Swapping side chains on a minibinder for a NO VEIN domain protein

The target is a protein NO VEIN domain-containing protein from Actinomycetes.

Target sequence: MFNDRRRTAEQRAMSVATAYEKERGAYVQDVSAGNDPRLREALERCGCARPSVASADIVSSLDHEIRIIEVKGRGSSGPITVIEREHETFSAAGPASWLYVVWNTTQPGPYRLITVQDPQHLPWVQTQPAEREPGMPRGSRHEAKFECQPQHIQHLGVEADLTGLTLPSKTTTR

Starting binder: MKVFLTPEQVKELREFLDKNAKKPGEVKKEDEEKYADVTVYANNRAFIYPIPKEKLKAYMKEKFGIEVEGNVIVREV

Backbone model:
Amino acid sequence: MFNDRRRTAEQRAMSVATAYEKERGAYVQDVSAGNDPRLREALERCGCARPSVASADIVSSLDHEIRIIEVKGRGSSGPITVIEREHETFSAAGPASWLYVVWNTTQPGPYRLITVQDPQHLPWVQTQPAEREPGMPRGSRHEAKFECQPQHIQHLGVEADLTGLTLPSKTTTR
Amino acid sequence: MKVFLTPEQVKELREFLDKNAKKPGEVKKEDEEKYADVTVYANNRAFIYPIPKEKLKAYMKEKFGIEVEGNVIVREV
């Protein structure tokens, strides 16, 4: 299943978040591939070892602070959607958990980055239950989904200064 | 192990850790067994201080009268 526009936007968002953390001076680990042991290790070091299935995109460390970061890329507007394992990871990591929203990722820039610490406190609204849908085979489950409207991200988050960062600006043809 | 300290005690502990602990990524693999993590929750943030087990044990006993073993999670009261 191939979607060039979605994959490109996700890659841009990840690149922006990574560049921002590196400019902050952090050591950055990409843990977005599922079951990364470094994510589990980070959660344990923070005293947060509770979720059976943890999910995050970046574990970064600067001095003594660890951030467990979920990265979301969006075009110009629209709600931020997370799945159940991401939402549970927010709760498990508490103050160490971060949501980075990168706007305008459907274009090669200019990007905006808003960072939210401890995103479990955002007004998430469940939009898909975890329960089996009517008519589904026994044992089938849909993972719950949660949405947060962009005005809450803008109100409760902190806009990052991306001035001077080397960011992905366009898809290369070479 | 959880340890509860007053804000003043946490400040003193962090000064000790700032002088004696390494950053989370700086402990070499060959030395990992000699280190424990002290995780300090202060001002709604989590800070991790890898420190030699013997230094931590001595300091906690001398300063706070607390016997610790291995990793320590510190919270303010």

All structures and binding changes here come from a computational model that scores predicted interfaces, not from measurements.

Round 1. The starting binder is the first reference, and its Tyr41, on strand 2, hydrogen-bonds to the backbone of target Cys46. What does Y41F do?

Prediction: It scores far above the start and becomes the reference. The new ring rests against target Pro95, in a spot that seems to prefer a nonpolar surface to a hydroxyl.

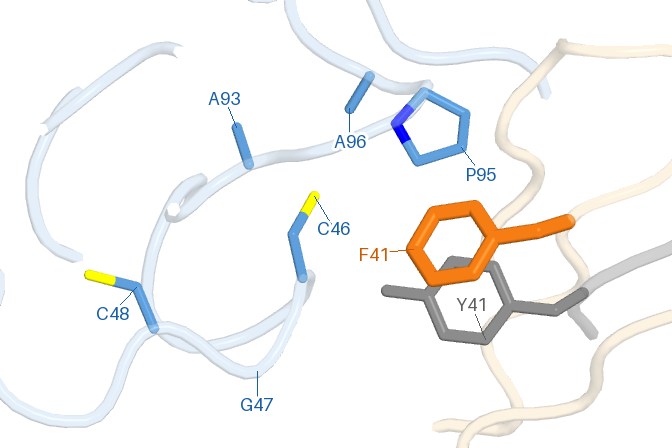
Y41F, with the old side chain gray, the new one orange, and target residues including Cys46 and Pro95 blue. Here and below, any dashes link polar atoms that lie close in one sampled model; the discussion ignores those that don't recur across predictions.

Round 2. Binder Arg45, on strand 3, forms a salt bridge with target Glu65 but lies near target Arg24 and Arg67. How does R45I fare?

Prediction: The swap is expected to hurt badly and is dropped. The model cannot place this binder reliably. Complementing Glu65 may matter more than escaping the nearby positive charges.

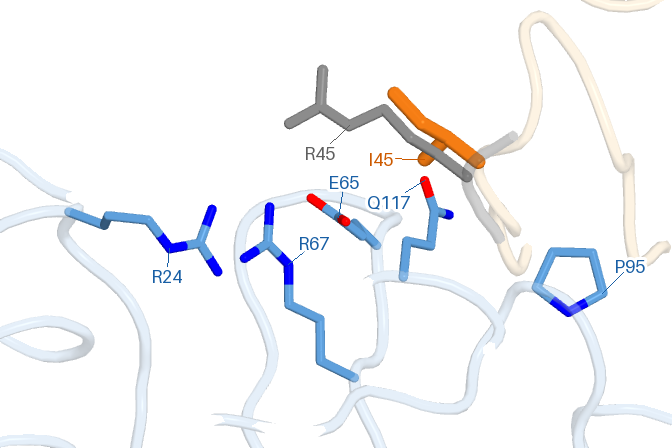
R45I, with target Arg24, Glu65 and Arg67.

Round 3. Binder Asp18, in helix 1, only grazes target His64. Does D18E matter?

Prediction: The predicted effect is positive, and the swap joins the reference. Glu18 still only grazes His64, so its own contacts do not explain the gain. Elsewhere, binder Asn44 meets target Asp118, and binder Arg45 is no longer near target Arg67.

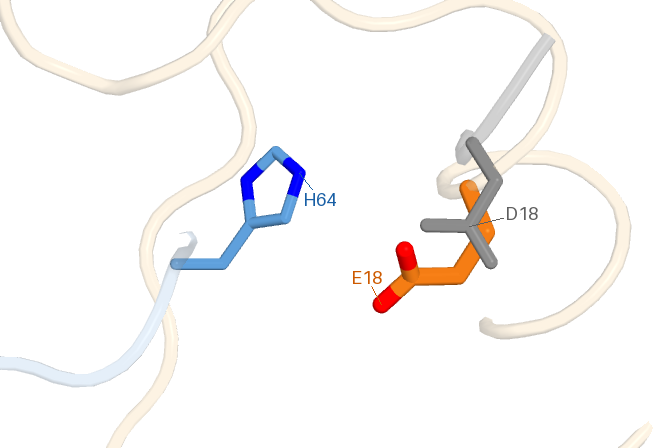
D18E, with target His64.

Round 4. Binder Phe41 now lies against target Cys46 and Pro95. What follows from F41L?

Prediction: The variant is much less likely to bind, by the model, so Phe41 stays. Leucine keeps Pro95 but loses Cys46, suggesting that a flat ring fills this space better.

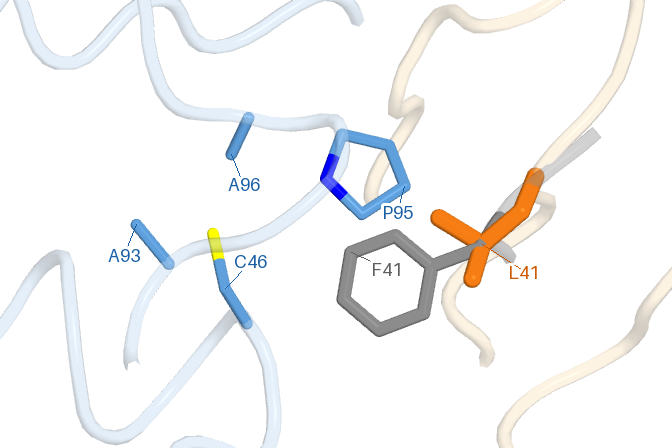
F41L, with target Cys46 and Pro95.

Round 5. Binder Arg45 pairs with target Glu65, and its strand neighbor Phe47 covers target His64 and Glu65. What about R45H+F47L?

Prediction: The pair scores far below the reference and is set aside. Leu47 keeps the same partners, but His45 hardly reaches target Glu65 or Gln117. The lost salt bridge may contribute, though neither swap is tested alone.

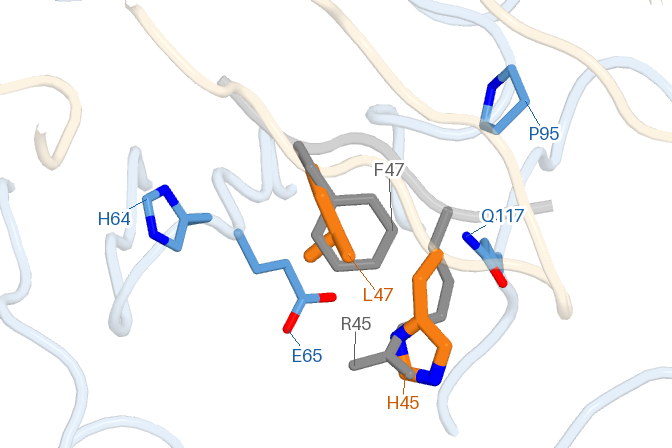
R45H+F47L, with target His64, Glu65 and Gln117.

Round 6. Ala21, in a binder loop, just brushes target His64. How does A21R compare?

Prediction: The predicted effect is strongly negative, and alanine stays. No dependable bound arrangement emerges, so crowding by the long, charged side chain is only a guess.

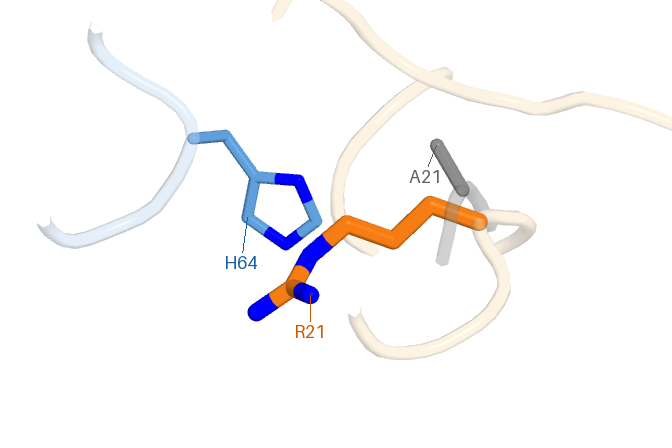
A21R, with target His64.

Round 7. Binder Ile48, on strand 3, sits against target Arg45 and Ile66 while its backbone hydrogen-bonds to target His64. What does I48W change?

Prediction: It scores about level with the reference, which stands. Tryptophan keeps the same partners and backbone bonds, while contacts elsewhere come and go. The site apparently accepts the extra bulk without rewarding it.

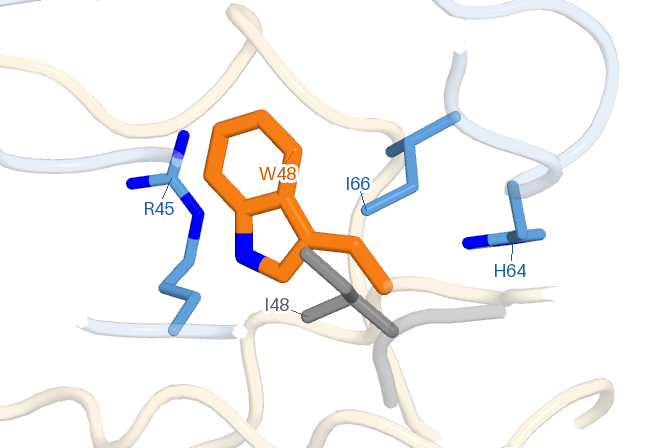
I48W, with target Arg45, His64 and Ile66.

Round 8. With binder Ala21 skimming target His64, and binder Ile48 against target Arg45 and Ile66, what does A21V+I48F do?

Prediction: It is predicted to destabilize the complex greatly and is discarded. Val21 presses on His64 and Phe48 adds target Ala42 and Cys46, but binder Lys23 loses its salt bridge to target Asp63. Given A21R, position 21 may need to stay small, although either swap could be responsible.

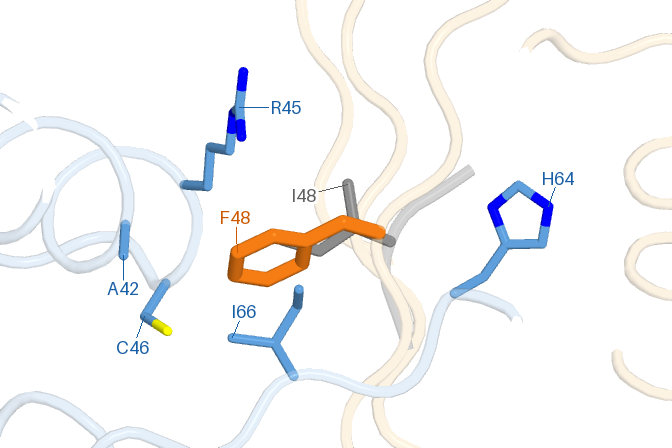
I48F, with target Ala42, Arg45, Cys46 and Ile66.

Round 9. What if I48V shortens the binder side chain touching target Arg45 and Ile66?

Prediction: Valine is expected to hurt and is not kept. It retains those partners and the backbone bonds, but probably fills the space less fully. Binder Asn44 and Ile73 also lose contacts.

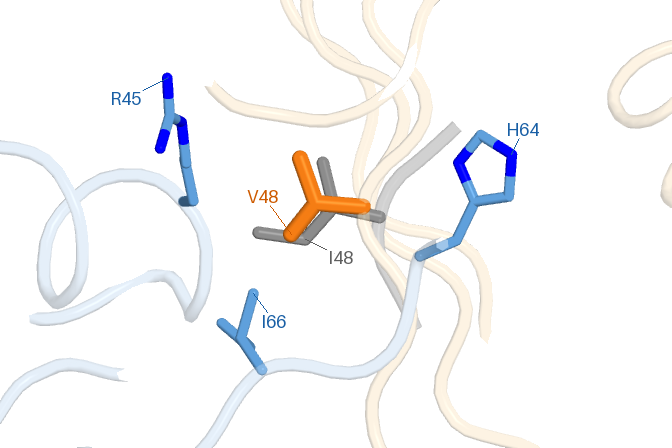
I48V, with target Arg45, His64 and Ile66.

Round 10. Gly25, in a binder loop, has no lasting target contact, while binder Ile48 meets target Arg45 and Ile66. How does G25F+I48M fare?

Prediction: This design is more likely to bind, by the model, and becomes the reference. Phe25 settles against target Tyr27, Val59, Ser61 and Ile66, and Met48 keeps isoleucine's contacts. Covering this largely nonpolar patch may outweigh the loss of binder Lys23's salt bridge, but neither swap can be credited alone.

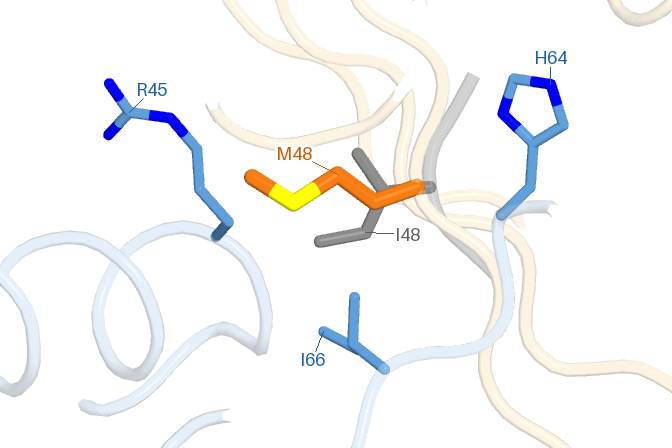
I48M, with target Arg45, His64 and Ile66.

Round 11. In the same binder loop, Pro24 touches target Ser61, His64 and Ile66. What comes of P24K?

Prediction: The predicted effect is roughly neutral, and proline stays. Lys24 forms a salt bridge with target Glu41 but approaches the positive target Arg45, and binder Phe25 loses much of its packing. These changes plausibly cancel.

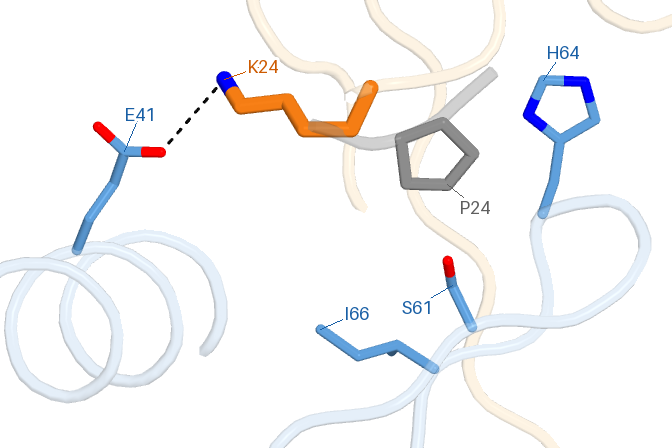
P24K, with target Glu41, Ser61, His64 and Ile66.

Round 12. Binder Asp37, on strand 2, lies near target Glu41 and forms a salt bridge with target Arg45, which binder loop residue Asn71 also touches. What does D37E+N71G do?

Prediction: It scores below the reference and is dropped. Glu37 keeps the salt bridge, while Gly71 makes no lasting contact. Lost packing or a looser loop could be the cost, though the swaps are not separated.

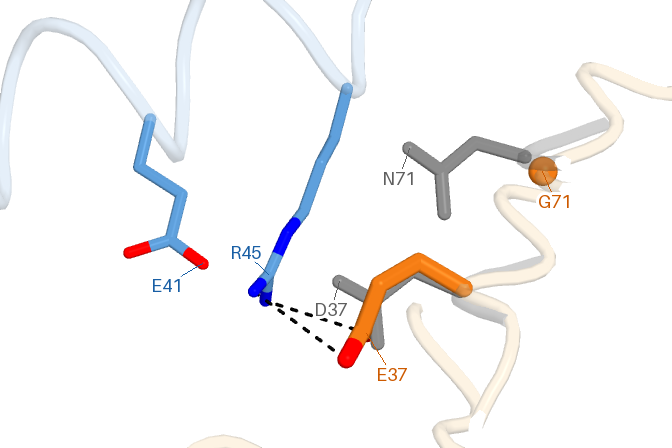
D37E+N71G, with target Glu41 and Arg45.

Round 13. Binder Met48 contacts target Arg45 and Ile66, and binder Ile73, on strand 4, leans on that same arginine. What about M48Y+I73E?

Prediction: The pair is expected to hurt severely, leaving the reference unchanged. Tyr48 keeps Ile66 and its backbone bonds, but both positions let go of the arginine. Removing its nonpolar cover is a likely cause, with each swap's share unknown.

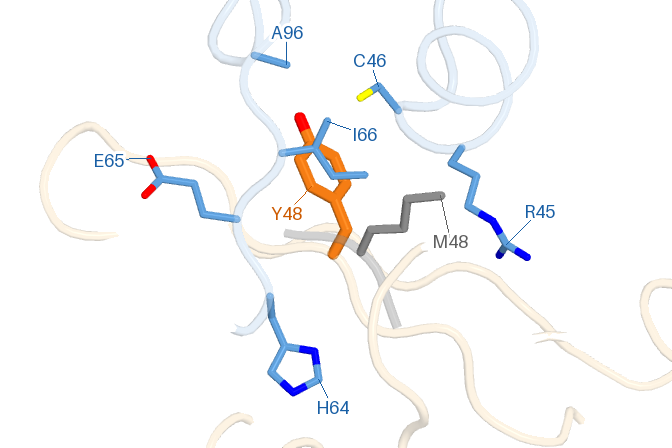
M48Y, with target Arg45, His64 and Ile66.

Round 14. Binder Asn71 rests on target Arg45. How does N71K compare?

Prediction: Lysine is predicted to destabilize the complex, so asparagine stays. Lys71 touches target Glu44 instead, and binder Ile73 also loses target Arg45. A positive side chain may be poorly suited beside that arginine.

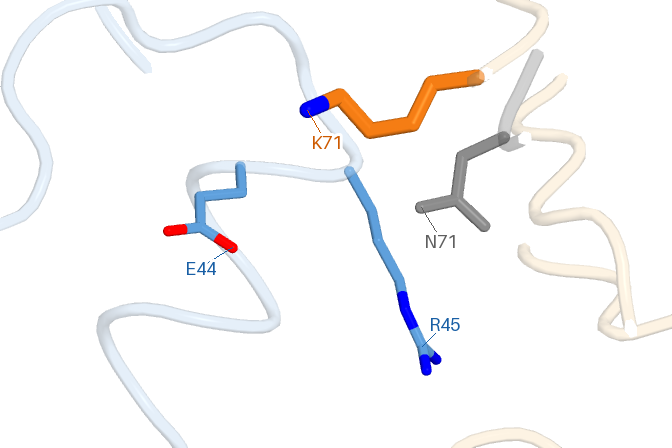
N71K, with target Glu44 and Arg45.

Round 15. The binder's own Arg45 forms a salt bridge with target Glu65. What does R45K do?

Prediction: It scores about the same as the reference and is not adopted. Lys45 lies against Glu65 without a salt bridge, suggesting that length and positive charge matter more than the exact pairing.

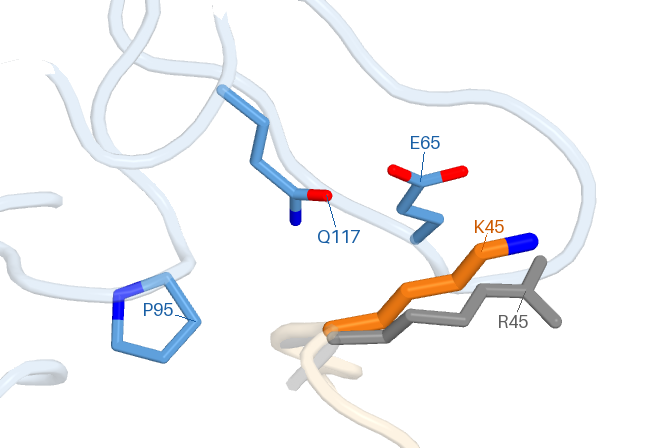
R45K, with target Glu65, Pro95 and Gln117.

The best design carries D18E+G25F+Y41F+I48M. It scores far above the start, and its interface is predicted with confidence.

Final binder: MKVFLTPEQVKELREFLEKNAKKPFEVKKEDEEKYADVTVFANNRAFMYPIPKEKLKAYMKEKFGIEVEGNVIVREV

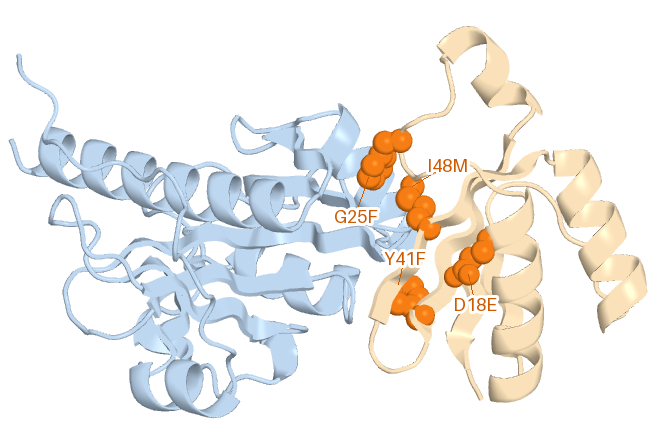
The final complex, with the target pale blue, the binder pale orange, and side chains that differ from the start as orange spheres.

The predictions favor a binder whose strand 3 pairs with the target backbone, binder Ala46 with target Ile66 and binder Met48 with target His64. Around this pairing they favor nonpolar packing: phenylalanine at binder position 41 against target Cys46 and Pro95, and binder Phe25 together with Met48 around target Ile66. Binder position 48 also accepts isoleucine or tryptophan.

They also favor a long, positive side chain at binder position 45 facing target Glu65, and binder Asp37, Asn71 and Ile73 kept around target Arg45. Glutamate is preferred to aspartate at binder position 18, for unclear reasons. By the model, the binder should avoid tyrosine or leucine at 41, isoleucine at 45, valine at 48, lysine at 71 and probably larger side chains at 21.